The starting design is an 89-residue helical minibinder that lays its first helix against an MbcA/ParS/Xre antitoxin family protein from Bosea, with a loop and the second helix adding contacts alongside. Every structure here is predicted, and every change in binding comes from a computational model's assessment of those predicted interfaces, with nothing measured.

Target sequence: MIPAVLRLLDRWQADDPTVCRILNIEPDRLLAWRVGKYDDCGEELTTRLMILLHIHTRLRVMFTDPQRGYGWVSRPNDQFHGHTPLEVLGQRGLQGLIRVMDYLDAEAAS

Starting binder sequence: GEEEEEDRAFILLLAYADVVFMDIDEDGDDDDDDDDEIRKEILELYKMAIHLKNILKKRREKSGDNDRELENKIEKLEEIIKFLKSLLQ

The predicted pose of the binder on its target:
Amino acid sequence: MIPAVLRLLDRWQADDPTVCRILNIEPDRLLAWRVGKYDDCGEELTTRLMILLHIHTRLRVMFTDPQRGYGWVSRPNDQFHGHTPLEVLGQRGLQGLIRVMDYLDAEAAS
Amino acid sequence: GEEEEEDRAFILLLAYADVVFMDIDEDGDDDDDDDDEIRKEILELYKMAIHLKNILKKRREKSGDNDRELENKIEKLEEIIKFLKSLLQ
Repeated sequence: MIPAVLRLLDRWQADDPTVCRILNIEPDRLLAWRVGKYDDCGEELTTRLMILLHIHTRLRVMFTDPQRGYGWVSRPNDQFHGHTPLEVLGQRGLQGLIRVMDYLDAEAAS
Repeated sequence: GEEEEEDRAFILLLAYADVVFMDIDEDGDDDDDDDDEIRKEILELYKMAIHLKNILKKRREKSGDNDRELENKIEKLEEIIKFLKSLLQ
């Protein structure tokens, strides 16, 4: 699961500091992962990975072209007060991930 | 409840599979380093799909087979399992 989510975050154009904020991990842990040295996921990290995969699924429904979904994550958004959804995902705790997920869930229900 | 958690697990499985196979399609290079990671991910998906199918089959037995969405999920998991198994051979 970790390698797949790292590839997803790379497509969202998240740099390494941003990935660390989104996943709440230290830079050394990310560097180890990038060379194929994965470790055990705690419950919090697993929850973050699951929310990111859920967000991906919503974007795939909203945008027929996957590249438009990746671009949506990287562009400033009025719903997030001019911040990119990617910046919101990097907020401390799970609040940022939940905020983006809740927004996309609401769009899917309309 | 447990049924909501099972439904979330189904969505998660589909999301994970989508990312794994979208990356395969978009990576046109023959990258030998990725083959082992992709194979591990396919095996993980296979185990998850079997586990979830067994749980949903037990739910179907308790419910008396009136849930069309449950039947569709089980059929989808059976298709996914068959496909994943063919890739692991």

On the binder's first helix, Leu12, Ala15 and Val19 gather around target Leu53, with Leu12 also reaching target Met50 and Val19 reaching Ala4 and His56. Binder Tyr16 lies against target Met1 and Ala4, and binder Met22 against His56 and Tyr70. Binder Asp18 hydrogen-bonds to target His56 and forms a salt bridge with Arg60, while the binder's Asp23 and Glu26 face the target's Arg7 and Arg11. From the second helix, Glu37, Glu41 and Glu44 meet the target around its N-terminus. This design is the current lead until a variant surpasses it.

Is it true that Glu26Arg, in the binder's loop, would leave predicted binding unaffected? Yes, essentially unaffected. The glutamate forms a salt bridge with target Arg11, whereas the arginine only brushes Arg11 and Gln67. Since even a charge reversal is tolerated, this ion pair probably contributes little. The starting design remains the current lead.

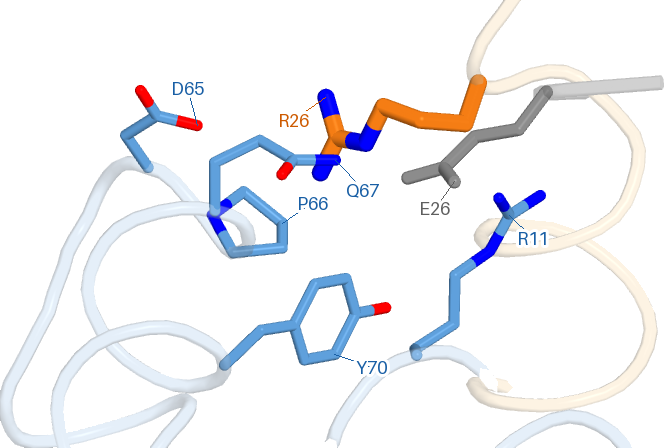
Glu26Arg near target Arg11 and Gln67, with the old side chain in gray, the new one in orange and the target's residues in blue. Dashes in these pictures mark polar contacts in a single prediction; the text counts only contacts that most of the models share.

Would Val19Met + Glu37Met be a gain or a loss for modelled binding? A loss. Binder Val19 rests on target Ala4, Leu53 and His56, and binder Glu37 on target Pro3 and Tyr38. The variant cannot be placed reliably on the target, so there are no new contacts to read, and neither substitution can be singled out. The pair is dropped.

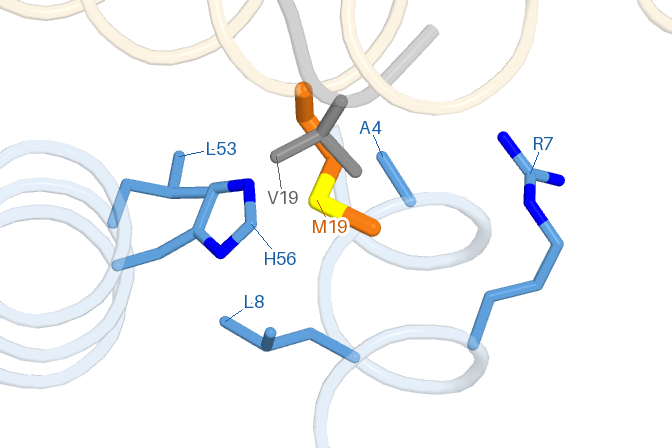
Val19Met among target Ala4, Arg7, Leu8, Leu53 and His56.

Can Glu26Asp be regarded as beneficial for predicted engagement of the target? No, it is inconsequential. Aspartate is one methylene shorter but carries the same charge, and it keeps both the packing and the salt bridge with target Arg11. Glu26 stays.

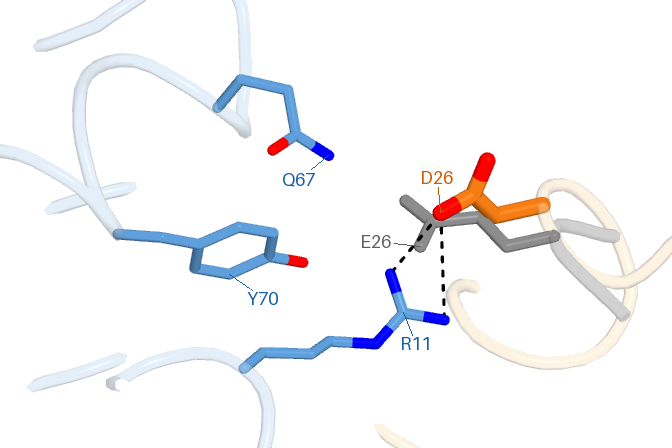
Glu26Asp beside target Arg11, Gln67 and Tyr70.

True or false: Ala15Gly would cost the binder some of its computed binding. False; the prediction is a large gain. Ala15, on the first helix, presses its methyl group against target Leu53. Gly15 has no side chain and instead makes a backbone hydrogen bond to target Thr57. A turn away, binder Ile11 now packs against target His54 and Thr57 and hydrogen-bonds to Thr57 through its backbone, while binder Met22 leaves target Tyr70.

Glycine usually costs a helix some stability, but where two helices meet it can let them draw closer. The likely reading is that even a methyl group holds this helix off the target. The variant becomes the current lead.

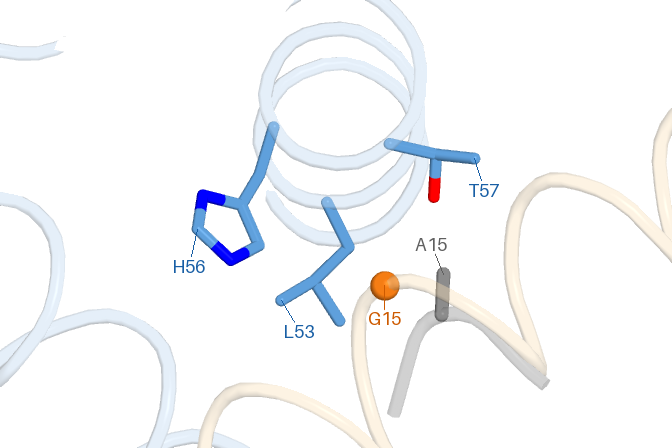
Ala15Gly facing target Leu53, His56 and Thr57.

Would Met22Tyr tighten or loosen the modelled grip on the target? Neither, likely. In the current lead, Met22 lies against target Arg11, and the tyrosine does the same, while binder Glu37 loses touch with target Pro3. The aromatic ring finds no additional partner, and the substitution is not kept.

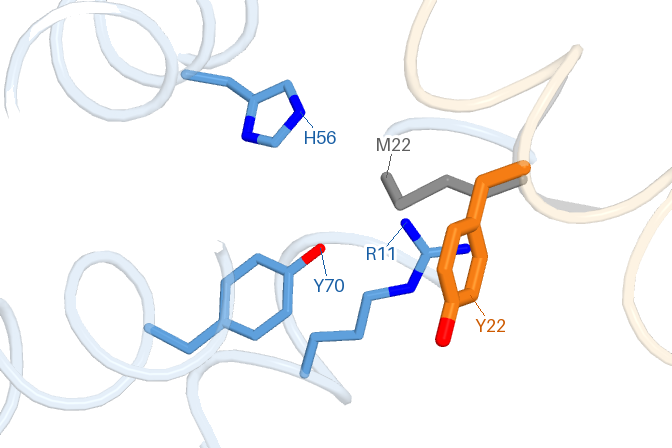
Met22Tyr with target Arg11, His56 and Tyr70.

Is Glu37Gln, on the second helix, expected to leave binding as it is? Yes, much the same. Glu37 packs against target Pro3 and Tyr38. Glutamine, similar in size but neutral, retains only Pro3, and binder Glu41 slips off that proline. Neither the charge at position 37 nor these light contacts seem to matter much. The current lead is unchanged.

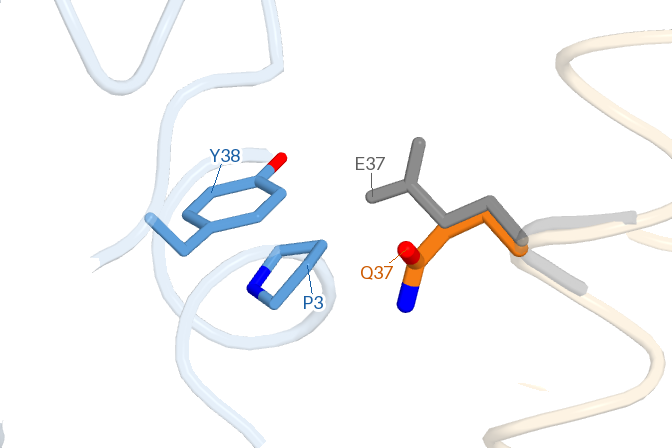
Glu37Gln next to target Pro3 and Tyr38.

Does the model make Asp18Gly a gain or a loss for binding? A heavy loss. The carboxylate of binder Asp18 hydrogen-bonds to target His56 and pairs with Arg60, and the side chain packs against both. Glycine only grazes His56. The second helix also gives up contacts, with Glu37 leaving target Tyr38, Glu41 leaving Pro3 and Glu44 losing its hydrogen bond to Met1. Asp18 appears to be a polar anchor, and unlike Ala15 it has a side chain worth keeping. The variant is discarded.

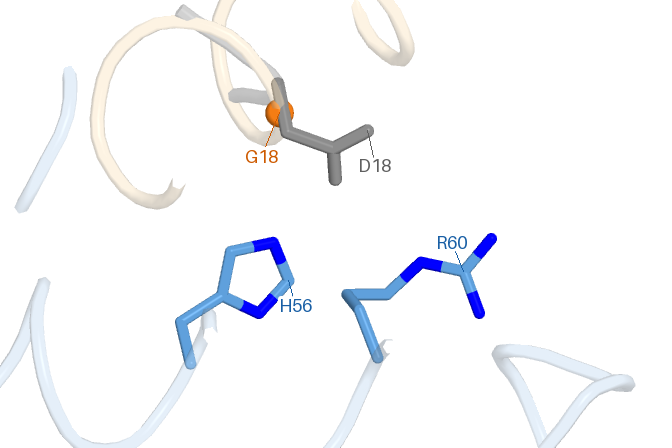
Asp18Gly opposite target His56 and Arg60.

Can Gly15Leu be counted as beneficial for computed engagement of the target? No, it is severely detrimental. Gly15 lies close enough to hydrogen-bond to target Thr57 through its backbone, and with leucine there the model finds no dependable arrangement of the complex. If alanine is already too large, a leucine probably prevents the helix from seating at all. Gly15 stays.

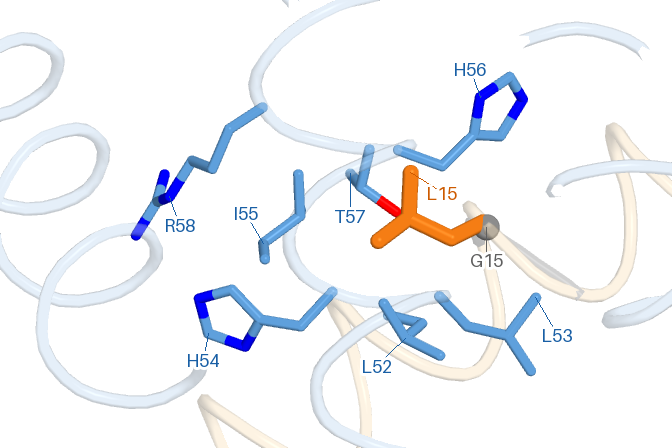
Gly15Leu laid onto the earlier design's pose, beside target Leu53, His56 and Thr57.

True or false: Ile11Lys would take away some of the binder's predicted binding. True, and a great deal is lost. Binder Ile11 packs against target His54 and Thr57 and makes a backbone hydrogen bond to Thr57. Lysine keeps none of this and brings a positive charge close to target Arg58. Binder Leu14 also comes off Thr57, and binder Glu41 off Pro3. Lost hydrophobic packing and charge repulsion plausibly act together, and the substitution is rejected.

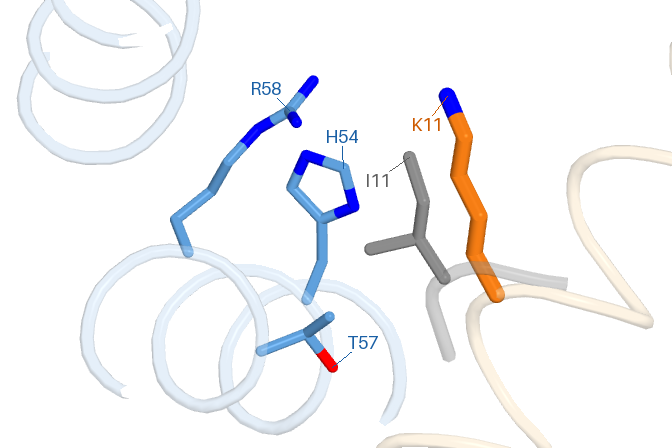
Ile11Lys near target His54, Thr57 and Arg58.

Should Glu26Tyr be expected to tighten or loosen the binder's hold? Probably neither. The salt bridge with target Arg11 disappears, and the tyrosine settles on nothing in its place. With acidic, basic and aromatic residues all faring alike, this loop position looks peripheral. The current lead stands.

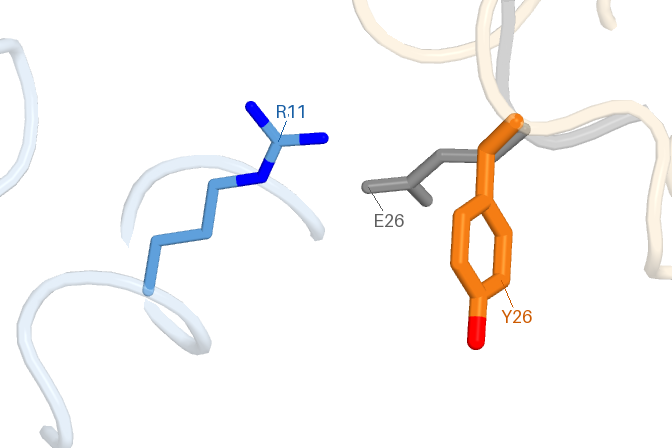
Glu26Tyr near target Arg11.

Is it true that Leu12Phe + Val19Met would leave modelled binding unaffected? No, it would rise. Phe12 keeps the leucine's contacts with target Met50 and Leu53 and extends to Met1. Val19 in the current lead touches target Ala4 and His56, whereas Met19 also reaches Arg7, Leu8 and Leu53 and makes a backbone hydrogen bond to Arg7. Elsewhere, binder Ile11 gains packing on target Arg58 and binder Glu41 a hydrogen bond to the Met1 backbone, while Met22 eases off target Arg11 and Glu37 off Pro3.

The larger hydrophobic side chains seem to fill the surface around target Leu53 more completely, though the credit cannot be divided between them. Val19Met also belonged to an earlier variant predicted to bind less well, but that one had Ala15, Leu12 and Met37, so a substitution has to be judged in its context. Both substitutions enter the current lead.

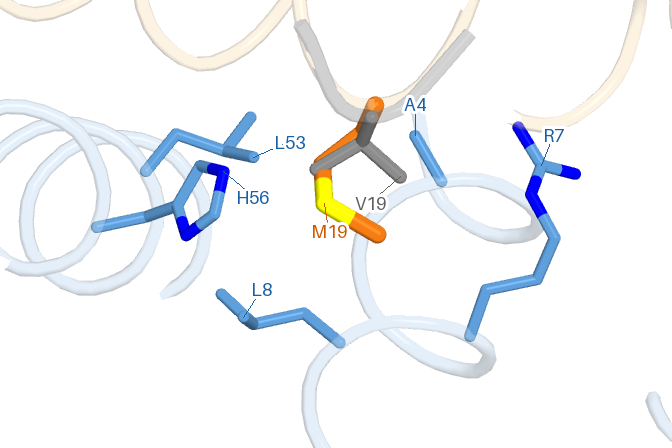
Val19Met with target Ala4, Arg7, Leu8, Leu53 and His56.

Would Leu14Asn + Glu44Asn be a predicted gain or loss? A large loss. Binder Leu14 rests against target Thr57, and binder Glu44 hydrogen-bonds to the backbone of target Met1. The variant yields no trustworthy binding geometry. Asparagine is more polar than leucine, shorter than glutamate and a poor helix former, so either substitution could be responsible. Neither is carried forward.

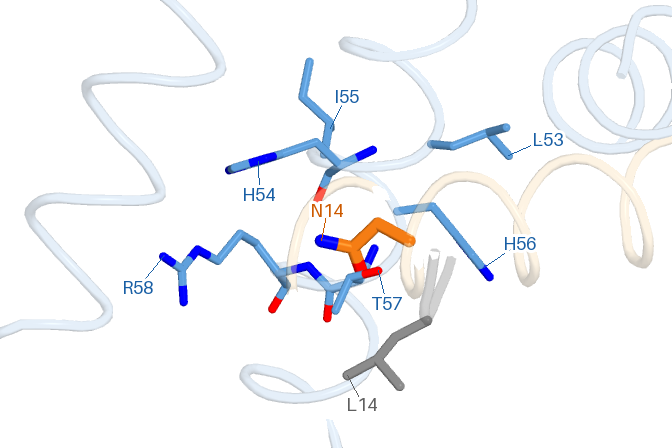
Leu14Asn laid onto the earlier design's pose, near target His54, Thr57 and Arg58.

Can Met22Glu be regarded as beneficial for modelled engagement? No, it makes little difference. Met22 by now only skims target Arg11, His56, Arg60 and Tyr70. Glutamate forms a salt bridge with Arg11, but an ion pair at the rim must compete with water, which may be why it brings no clear return. Met22 is retained.

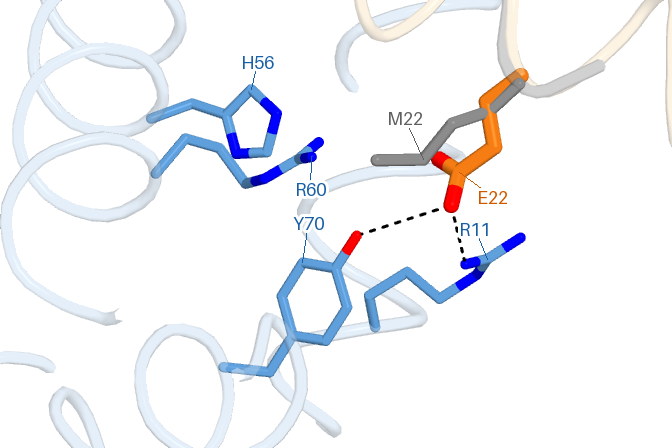
Met22Glu among target Arg11, His56, Arg60 and Tyr70.

True or false: Arg8Phe + Leu14Arg would cost the binder some of its expected binding. True, the predicted loss is large. Binder Arg8 packs against target His54 and forms a salt bridge with Asp102. Phenylalanine keeps His54 and adds Met101 but cannot pair with the acid. Arg14 hardly reaches target Thr57, on which Leu14 rests. Binder Asp23 gains a salt bridge with target Arg11, but Ile11 loses target Arg58, Glu37 loses Tyr38 and Glu41 loses its hydrogen bond to Ala4.

Both variants that replace Leu14 fare badly, which suggests that its packing matters, but each carries a second substitution that could be the cause. This pair is dropped too.

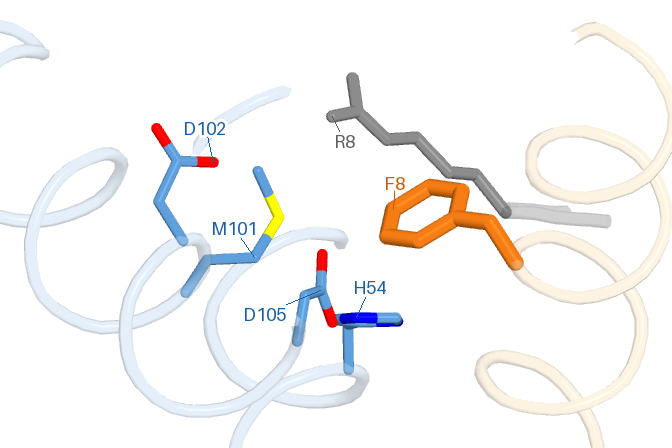
Arg8Phe near target His54, Met101, Asp102 and Asp105.

Would Ile11Leu tighten or loosen the computed grip? Neither, in all likelihood. Leucine reproduces the isoleucine's packing on target His54, Thr57 and Arg58, along with the backbone hydrogen bond to Thr57. Set beside the lysine result, this suggests that the site needs an aliphatic side chain but is indifferent to where it branches. Ile11 stays.

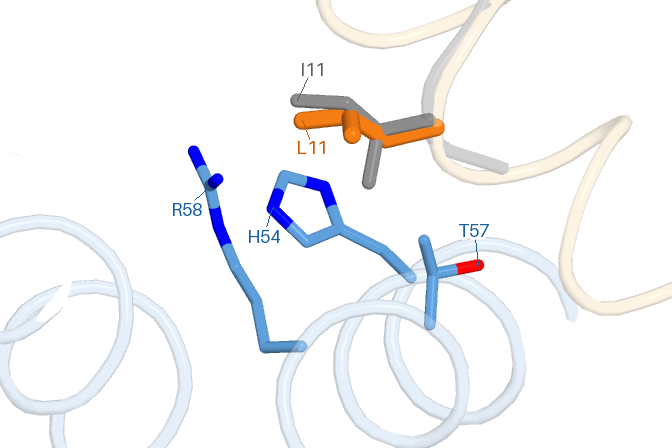
Ile11Leu against target His54, Thr57 and Arg58.

With Phe12 and Met19 now in place, is it true that Gly15Leu would leave predicted binding unaffected? No, it would fall sharply. The current lead still has the backbone hydrogen bond from Gly15 to target Thr57, and the leucine variant again has no reliable placement. The added packing on either side does not appear to make room for bulk here, and Gly15 is kept.

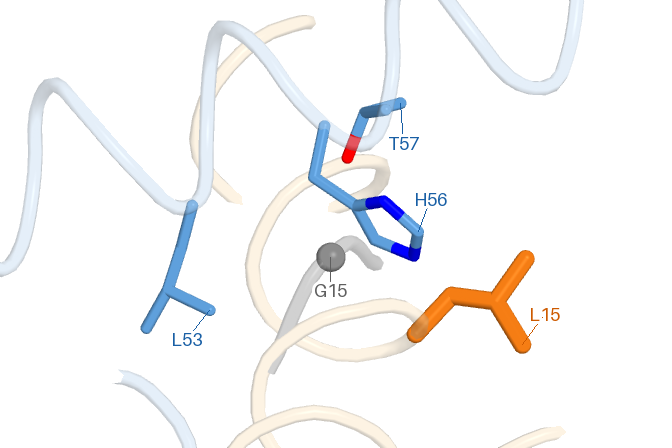
Gly15Leu laid onto the earlier design's pose, with target Leu53, His56 and Thr57.

Would Val20Ser be a gain or a loss for computed binding? A loss. Binder Val20 only brushes target Arg7, and serine brushes Ala4 and Arg7, so the contacts do not explain the result. Valine may help support the binder's own fold, but that is conjecture. The current lead keeps Val20.

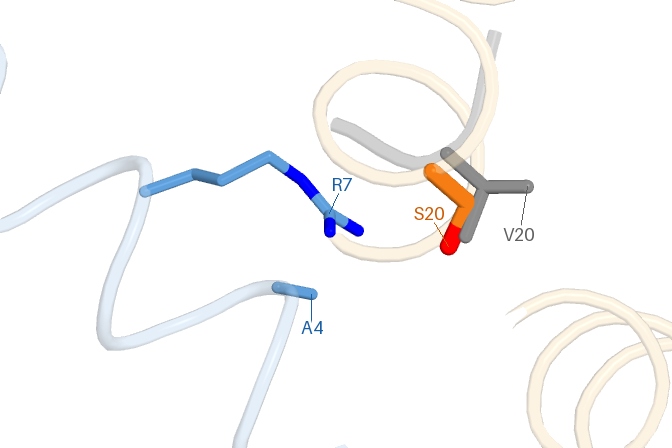
Val20Ser near target Ala4 and Arg7.

Can Glu69Arg be considered beneficial for predicted engagement of the target? No, it is inconsequential. Position 69 is on the binder's third helix, where neither side chain makes lasting contact with the target. The substitution is not adopted.

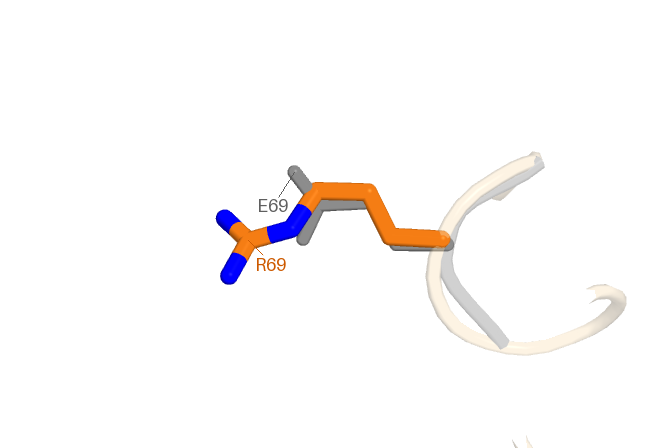
Glu69Arg, with no target residue close enough to be drawn.

The best design overall is the starting binder with Leu12Phe + Ala15Gly + Val19Met. It is predicted to bind far better than the start, and its interface is modelled with confidence.

Final binder sequence: GEEEEEDRAFIFLLGYADMVFMDIDEDGDDDDDDDDEIRKEILELYKMAIHLKNILKKRREKSGDNDRELENKIEKLEEIIKFLKSLLQ

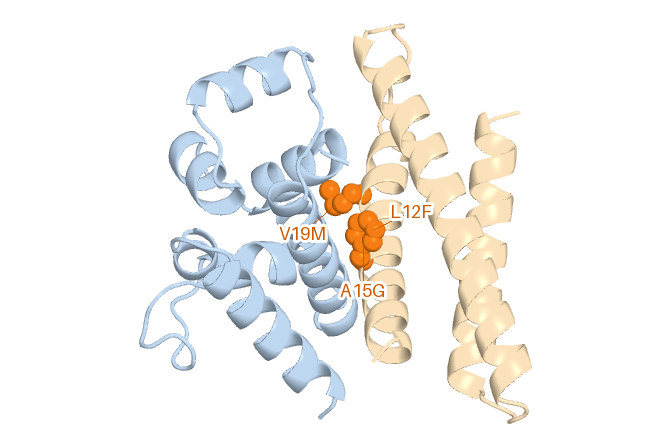
The final complex, with the target in pale blue, the binder in pale orange and the side chains that differ from the start as orange spheres.

For this target, the predictions favor a first helix that sits very close to target Thr57. That calls for glycine at binder position 15, where alanine does much worse and leucine should be avoided. Position 11 wants isoleucine or leucine against target His54, Thr57 and Arg58, and lysine there is strongly disfavored. Position 18 wants its aspartate for target His56 and Arg60. With Gly15 present, phenylalanine at 12 and methionine at 19 are favored as a pair, covering the hydrophobic surface around target Leu53.

Binder Arg8, Leu14 and Glu44 are prudent to keep, although each is tested only alongside another substitution, and Val20 is preferred to serine. Binder Tyr16, Asp23 and Glu41 hold the target's N-terminal region in the model, but no variant tests them. Positions 22 and 26 tolerate varied chemistry, 37 accepts glutamine and 69 accepts a charge reversal, all without predicted benefit. The predictions reward close fit and hydrophobic packing along the first helix more than salt bridges to target Arg11 at the rim.